# Antibody variants against the C2 domain of Copine-B

The target is the C2 domain of Copine-B from Dictyostelium discoideum, and the binder is an antibody Fv. All structures and binding outcomes described here are computed, and none is measured.

Target sequence: ETGVIEITAEEIRETGHNFLFKINGTKLDKKDLFTSDPYFKIYKTSSSGNVLVYQSVVIKNTLNPNYEPVMMKLEELNNGDMFRELVFEFWDHDSVGEHDFIGLFTTNADTVLKGITREFPLIN

Starting design: VH: QVQLVQSGAEVKKPGASVKVSCKAFGYTLLDSKVHWVRQAPGQGLEWVGWIDPAFLEINYAQKFQGRVTMTRDTSISTAYMELSRLRSDDTAVYYCARRDKYDKADVIWGQGTMVTVSS VL: DIQMTQSPSSVSASVGDRVTIACRASESISNKLNWYQQRPGKAPQLLIYAADKLGSGVPSRFSGSGSGTDFTLTINSLQPEDFATYYCQQRNSPFWTFGGGTKLEIK

Co-folded model of the target and the binder:
Amino acid sequence: ETGVIEITAEEIRETGHNFLFKINGTKLDKKDLFTSDPYFKIYKTSSSGNVLVYQSVVIKNTLNPNYEPVMMKLEELNNGDMFRELVFEFWDHDSVGEHDFIGLFTTNADTVLKGITREFPLIN
Amino acid sequence: QVQLVQSGAEVKKPGASVKVSCKAFGYTLLDSKVHWVRQAPGQGLEWVGWIDPAFLEINYAQKFQGRVTMTRDTSISTAYMELSRLRSDDTAVYYCARRDKYDKADVIWGQGTMVTVSS
Amino acid sequence: DIQMTQSPSSVSASVGDRVTIACRASESISNKLNWYQQRPGKAPQLLIYAADKLGSGVPSRFSGSGSGTDFTLTINSLQPEDFATYYCQQRNSPFWTFGGGTKLEIK
Repeated sequence: ETGVIEITAEEIRETGHNFLFKINGTKLDKKDLFTSDPYFKIYKTSSSGNVLVYQSVVIKNTLNPNYEPVMMKLEELNNGDMFRELVFEFWDHDSVGEHDFIGLFTTNADTVLKGITREFPLIN
Repeated sequence: QVQLVQSGAEVKKPGASVKVSCKAFGYTLLDSKVHWVRQAPGQGLEWVGWIDPAFLEINYAQKFQGRVTMTRDTSISTAYMELSRLRSDDTAVYYCARRDKYDKADVIWGQGTMVTVSS
Repeated sequence: DIQMTQSPSSVSASVGDRVTIACRASESISNKLNWYQQRPGKAPQLLIYAADKLGSGVPSRFSGSGSGTDFTLTINSLQPEDFATYYCQQRNSPFWTFGGGTKLEIK
């Protein structure tokens, strides 16, 4: 069984060109029945490799995190290209050892804003 | 290509400090913890500590507590290790190393920085 | 602290020989044991991870075994490029601990 991410978003134009999004996760560590300290990273793709554009806070002791809404300038997120591929990586924070990769999905701002697909299964 | 590139060799007098840099290419500095390991001439590998650049979490080997400071500058993708109150037995090659982002088993090493402490 | 004891400290061998190097942990580290090869003047390179799994690009003449406290690195049919120093390293704790090393020399 695969962890699932729900995203809702809207585009804000009045104070610059911004992307407002809300992310929730469900079952973000299926191989271990204990707990997880999930956080996520967003990368934009580019010709020189993926570029980190956002890293979330860690939410401790949950497999089902609910993150606070995030506002980002679209220029920073995707260089103003609504179809630029974005990679969302989910990780389990470990203050002692190495952080554990939970999974990822790819999408773009246009897909998320249209809202037809709101749930993205994590691929590992 | 993923790599770690360290600053050049240093010669220091006892009592001085040294700051070694480790620049990350390929992956961002924030993608994994940075470990520091030293090796005195003809000796084995000795772990100094690690910094988690993303969370500013730090762990030093007990032997180095009070003399080592690990920092980072994300704007230039660089980690630092500073060792103070140098002694002749701090003469060593200092390595930075980090886990590969996705392959949990792989470890990527910098080329090493020779620090020589002599009168 | 987890202490790693490596033996022998040095070994002389010829091309084509089979060599075995031992590593013992002061407490159980499950399979969280790496082996590194270090050629003179170079940084260490990963050889074996998780006690018995080959690192990327590592020739099949290298093998690792063991779990818990007792681990072994075996090199079958030594080649000229295998004359180096080998280190075990535990990754079971937040502190990395290395064995003292085994220098493999040409006889």

Numbering runs sequentially along each chain and follows no antibody scheme. Binder residues carry H: or L: for the heavy or light chain, and unprefixed residues belong to the target. Each mutant is built on, and compared with, the best design so far, called the template.

The starting design sits across several target strands and the loop from His93 to His99, mainly through its heavy chain. On the strands, H:Asp31 forms a salt bridge with Lys41, H:Lys101 forms one with Glu89, and both hydrogen-bond to Tyr43. H:Lys101 also lies against Trp91, while H:Tyr102 hydrogen-bonds to Glu89 and rests on Phe101. H:Leu30 touches Leu52.

Along the loop, H:Lys33, H:His35 and H:Arg99 gather around Glu98, and L:Pro94 meets Val96. H:Asp52 and H:Glu57 hydrogen-bond to His99 and His93, respectively. H:Phe55 nestles among those histidines, Tyr39 and Val58, and H:Lys104 pairs with Asp100.

## 1. H:Lys101 to Asp and H:Tyr102 to Phe

With aspartate in place of H:Lys101 and phenylalanine in place of H:Tyr102, both in CDR-H3, the mutant scores below the starting design, which remains the template.

The model cannot place this mutant reliably, so only the old contacts offer guidance. Lysine reaches Tyr43, Glu89 and Trp91, whereas aspartate is much shorter and would bring negative charge toward Glu89. Phenylalanine also lacks the hydroxyl that bonds to Glu89. The charge reversal is a plausible cause, but the two mutations cannot be separated here.

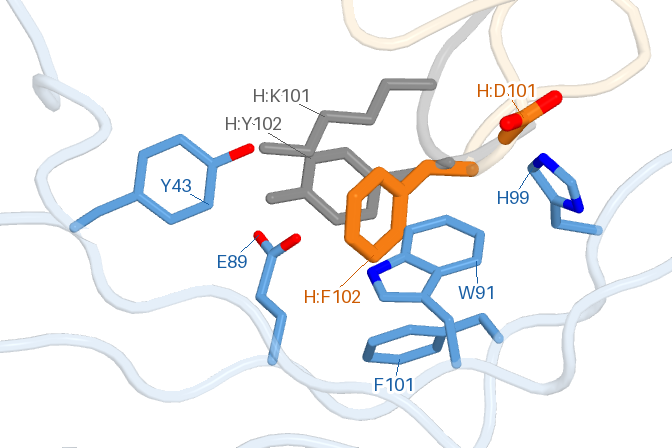
Aspartate at H:101 and phenylalanine at H:102 are shown with Tyr43, Glu89, Trp91, His99 and Phe101, with old side chains gray, new ones orange and target residues blue. Throughout, dashed lines are the polar contacts of just the one model drawn; only those that persist from model to model count as bonds in the text.

## 2. H:Tyr102 to Phe and L:Trp96 to Arg

This mutant combines phenylalanine in place of H:Tyr102 with arginine in place of L:Trp96 in CDR-L3. Its predicted affinity is far higher, and it becomes the template.

H:Phe102 gives up the hydrogen bond to Glu89 but now lies against Trp91 as well as Phe101. L:Arg96 hydrogen-bonds to the backbone of Val96, where tryptophan has no lasting target contact. Elsewhere, H:Phe55 reaches Gln55, H:Lys101 comes close to the like-charged Lys41, and the hydrogen bonds from H:His35 to Glu98 and from H:Arg99 to the His99 backbone disappear. Fuller aromatic packing and the new light-chain contact may both outweigh these costs, in unknown shares.

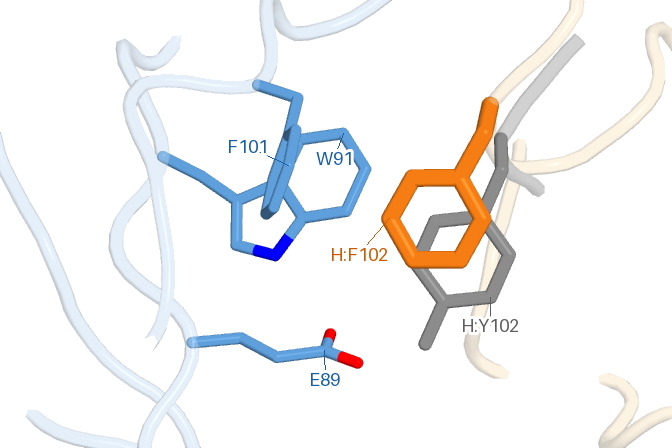
Phenylalanine in place of H:Tyr102 is shown with Glu89, Trp91 and Phe101.

## 3. H:Leu29 to Phe

Phenylalanine in place of H:Leu29, in CDR-H1, is predicted to be advantageous and is carried forward.

Neither side chain touches the target consistently, but the neighbours adjust. H:Thr28 now meets Leu52, and H:Asp31 settles against Tyr43. H:Lys33 gains a salt bridge with Glu98 while losing its earlier contacts with that residue and with the Asp94 backbone. The benefit therefore seems indirect, perhaps because the larger ring supports a slightly different shape of CDR-H1.

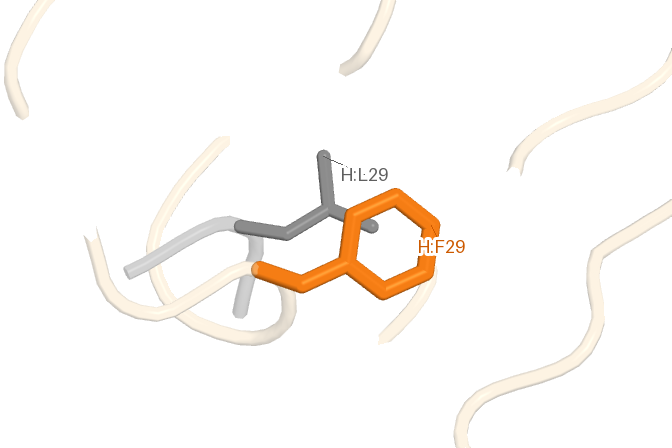
Phenylalanine replaces H:Leu29, with no target residue near enough to be drawn.

## 4. H:Ala54 to Asp

With aspartate in place of H:Ala54, in CDR-H2, the mutant underperforms in silico by a wide margin and is set aside.

Alanine only grazes Gln55, whereas aspartate hydrogen-bonds to it and forms a salt bridge with Lys41. Some contacts with the target loop appear too. However, H:Thr28 and H:Leu30 leave Leu52, and H:Asp31 no longer rests against Tyr43. The new carboxylate may compete with H:Asp31 for Lys41 and unsettle CDR-H1, so that an added salt bridge costs more than it brings.

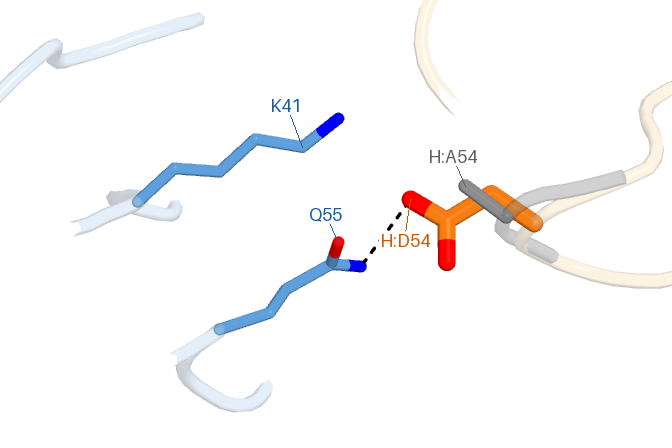
Aspartate in place of H:Ala54 is shown with Lys41 and Gln55.

## 5. H:Glu57 to Leu

Leucine in place of H:Glu57, also in CDR-H2, gives a much lower predicted affinity, and the template keeps glutamate.

Both side chains touch Ser95, but leucine cannot hydrogen-bond to His93. The template's contact between H:Trp50 and Val96 is lost as well. This part of the loop appears to need a polar partner for the histidine, which nonpolar bulk of similar size cannot supply.

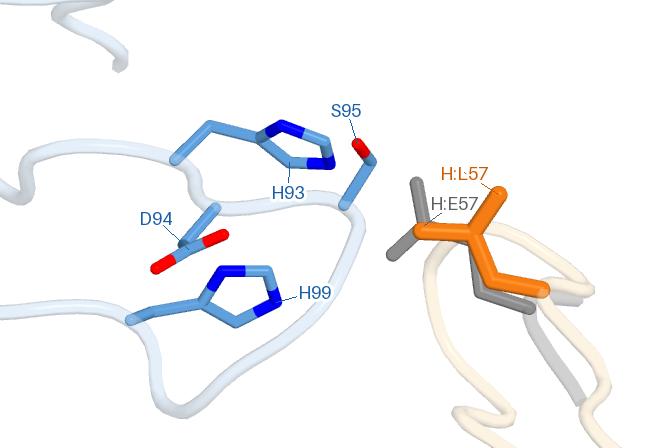
Leucine in place of H:Glu57 is shown with His93, Asp94, Ser95 and His99.

## 6. H:Ala54 to Gly and H:Phe102 to Tyr

Glycine in place of H:Ala54 comes together with tyrosine in place of H:Phe102. By the model, this mutant is less likely to bind, and neither mutation is kept.

The glycine backbone hydrogen-bonds to Gln55. Tyrosine retains the ring contacts with Glu89, Trp91 and Phe101 and adds a hydrogen bond to Glu89. Against these and other gains, the salt bridge from H:Lys33 to Glu98 goes, as does the packing of H:Asp31 against Tyr43 and of H:Trp50 against Val96. Those losses may explain the decline, but either mutation could be responsible.

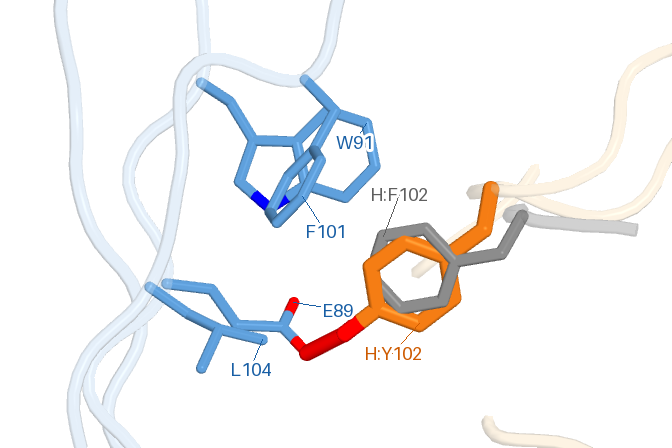
Tyrosine in place of H:Phe102 is shown with Glu89, Trp91, Phe101 and Leu104.

## 7. H:Lys33 to Ala

Alanine in place of H:Lys33, in CDR-H1, is predicted to be severely damaging. The template is unchanged.

Lysine hydrogen-bonds to the Gly97 backbone and pairs with Glu98, while alanine keeps no hold on the target. The bond from H:Asp52 to His99 also disappears, along with the contacts of H:Thr28 with Leu52 and H:Glu57 with Ser95. New loop contacts from H:Trp50 and L:Arg96 do not compensate, suggesting that the long, positive side chain anchors this acidic loop.

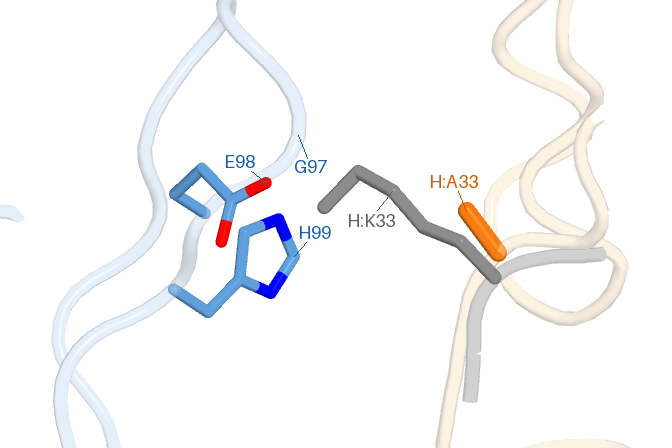
Alanine in place of H:Lys33 is shown with Gly97, Glu98 and His99.

## 8. H:Asp31 to Gly and L:Pro94 to Tyr

This mutant has glycine in place of H:Asp31 in CDR-H1 and tyrosine in place of L:Pro94 in CDR-L3. It scores far below the template and is dropped.

No dependable bound arrangement emerges. Glycine removes the carboxylate that engages Lys41 and Tyr43, and tyrosine puts a large ring where a compact proline meets Val96. Both could also loosen their loops, and the loss cannot be assigned to either alone.

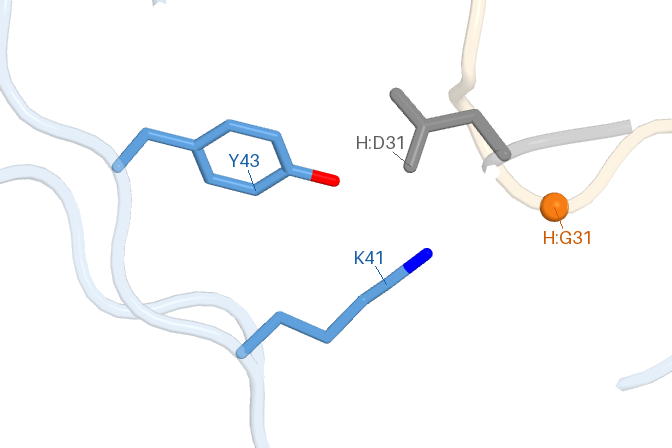
Glycine in place of H:Asp31 is shown with Lys41 and Tyr43, with the mutant laid onto the template's pose.

## 9. H:Asp31 to Ile and H:Glu57 to Asn

With isoleucine in place of H:Asp31 and asparagine in place of H:Glu57, predicted affinity is far lower, so the template stands.

The mutant's position on the target is too uncertain to read contacts from. Isoleucine can neither pair with Lys41 nor hydrogen-bond to Tyr43 through its side chain. Asparagine remains polar but is shorter than glutamate and may fall short of His93. Either change could matter.

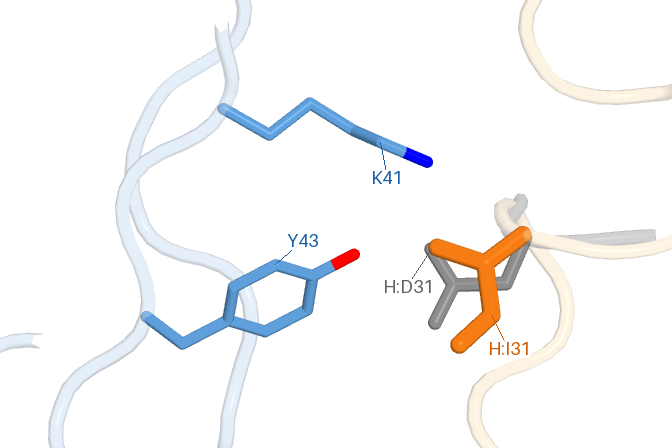
Isoleucine in place of H:Asp31 is shown with Lys41 and Tyr43, with the double mutant overlaid on the template's pose.

## 10. H:Asp31 to Ile

On its own, isoleucine in place of H:Asp31 makes the design much less likely to bind, by the model. Aspartate stays.

Again the model finds no convincing placement. This mutation is thus sufficient for a large loss, which leaves the effect of asparagine at H:57 unknown. The likely reason is that Lys41 and Tyr43 need a charged, hydrogen-bonding partner, and a branched hydrocarbon offers neither property.

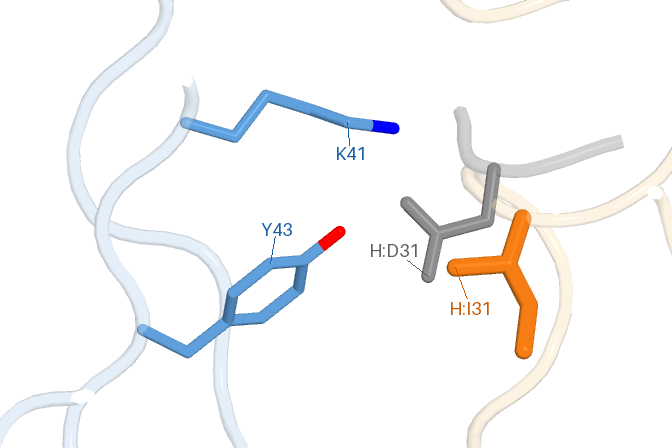
The single mutant with isoleucine at H:31 is laid onto the template's pose, with Lys41 and Tyr43 drawn.

## 11. H:Thr28 to Arg and H:Phe102 to Thr

Arginine in place of H:Thr28, in CDR-H1, is paired with threonine in place of H:Phe102. The mutant underperforms heavily in silico and is not carried forward.

The binder shifts on the target. Where H:Thr28 touches Leu52, arginine lies against Tyr43 and forms a salt bridge with Glu89, but also approaches the positive Lys41. H:Thr102 keeps none of the ring's contacts with Glu89, Trp91 and Phe101. H:Asp31 moves from Tyr43 to Trp91, and H:Leu30 leaves Leu52. The pull of the arginine, the missing ring or both may drive this rearrangement.

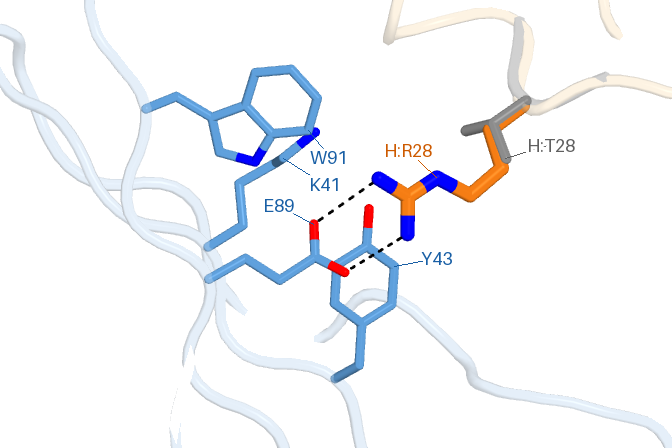
Arginine in place of H:Thr28 is shown with Lys41, Tyr43, Glu89 and Trp91, with the old binder laid onto the new pose.

## 12. H:Phe55 to Leu

Leucine in place of H:Phe55, in CDR-H2, is predicted to be highly damaging, and phenylalanine is retained.

The template's ring fits among Tyr39, Val58, His93 and His99, while the mutant yields no trustworthy complex. Since leucine is also hydrophobic, this largely aromatic site probably depends on the size and flat face of the ring.

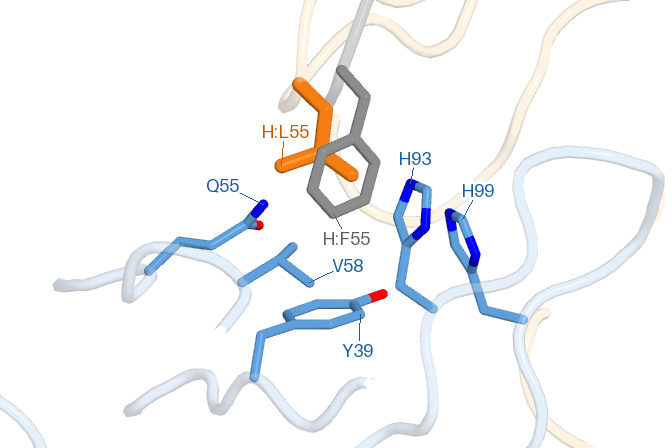
Leucine in place of H:Phe55 is shown with Tyr39, Gln55, Val58, His93 and His99.

## 13. H:Phe102 to Tyr

With tyrosine in place of H:Phe102 as its only mutation, this mutant scores below the template, which stays as it is.

Tyrosine still lies against Trp91 and Phe101, but exchanges packing against Glu89 for a hydrogen bond. The contacts alone do not explain the decline, although removing water from the hydroxyl and carboxylate may cost more than their bond returns. The comparison isolates a preference for phenylalanine that may contribute to the outcomes of mutants 2 and 6.

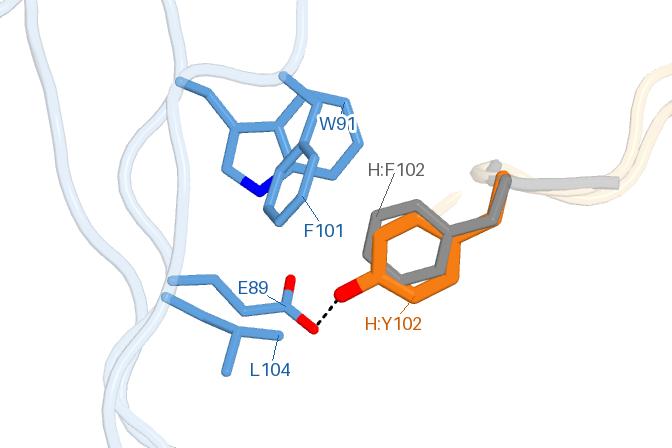
The single mutation to tyrosine at H:102 is shown with Glu89, Trp91, Phe101 and Leu104.

## 14. L:Ser93 to Asp

With aspartate in place of L:Ser93, in CDR-L3, the mutant outperforms the template in silico and replaces it.

Serine has no persistent target contact, whereas aspartate rests against Gly97. It makes no salt bridge with the target, so the gain may reflect a closer fit to the loop. Any role of the charge is unclear.

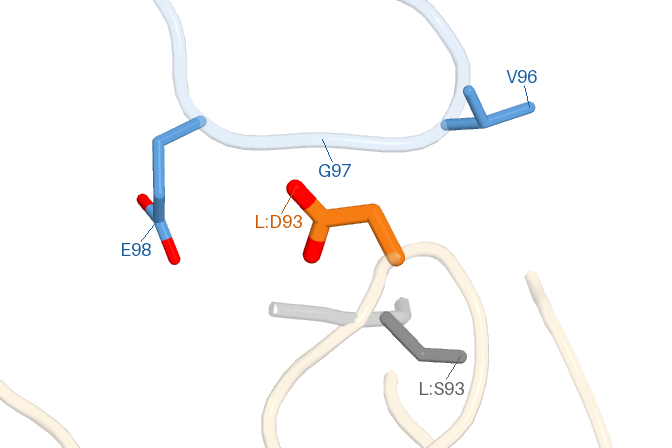
Aspartate in place of L:Ser93 is shown with Val96, Gly97 and Glu98.

## The final design and what the target wants

Mutant 14 ranks highest in the series, with a predicted affinity far above that of the starting design. It carries H:Phe29, H:Phe102, L:Asp93 and L:Arg96, and its interface is modelled with confidence.

Final design: VH: QVQLVQSGAEVKKPGASVKVSCKAFGYTFLDSKVHWVRQAPGQGLEWVGWIDPAFLEINYAQKFQGRVTMTRDTSISTAYMELSRLRSDDTAVYYCARRDKFDKADVIWGQGTMVTVSS VL: DIQMTQSPSSVSASVGDRVTIACRASESISNKLNWYQQRPGKAPQLLIYAADKLGSGVPSRFSGSGSGTDFTLTINSLQPEDFATYYCQQRNDPFRTFGGGTKLEIK

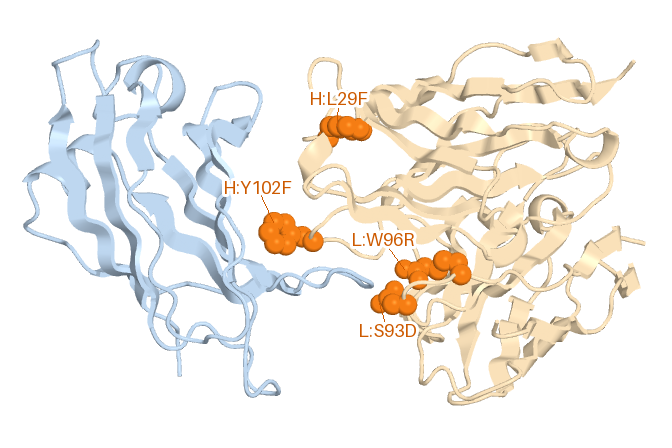
The whole final complex is shown with the target pale blue, the binder pale orange and the side chains that differ from the start as orange spheres.

On the strands, the predictions favor a carboxylate at H:31 for Lys41 and Tyr43, and phenylalanine over tyrosine at H:102 for Trp91 and Phe101. Lysine at H:101 complements Glu89, though it is changed only in a double mutant. Phenylalanine is also favored at H:55, among Tyr39, Val58 and the histidines, and at H:29, where it seems to act indirectly.

Along the loop, they favor lysine at H:33 for Gly97 and Glu98, glutamate at H:57 for His93, and aspartate at L:93 beside Gly97. H:Arg99 and L:Arg96 also pair with Glu98 in the final model, suggesting that positive side chains suit this spot, although neither is tested alone.

The predictions disfavor nonpolar replacements for the charges at H:31, H:33 and H:57, leucine for the ring at H:55, and an added carboxylate at H:54. They also warn against gaining a hydrogen bond or salt bridge at the expense of the packing around it.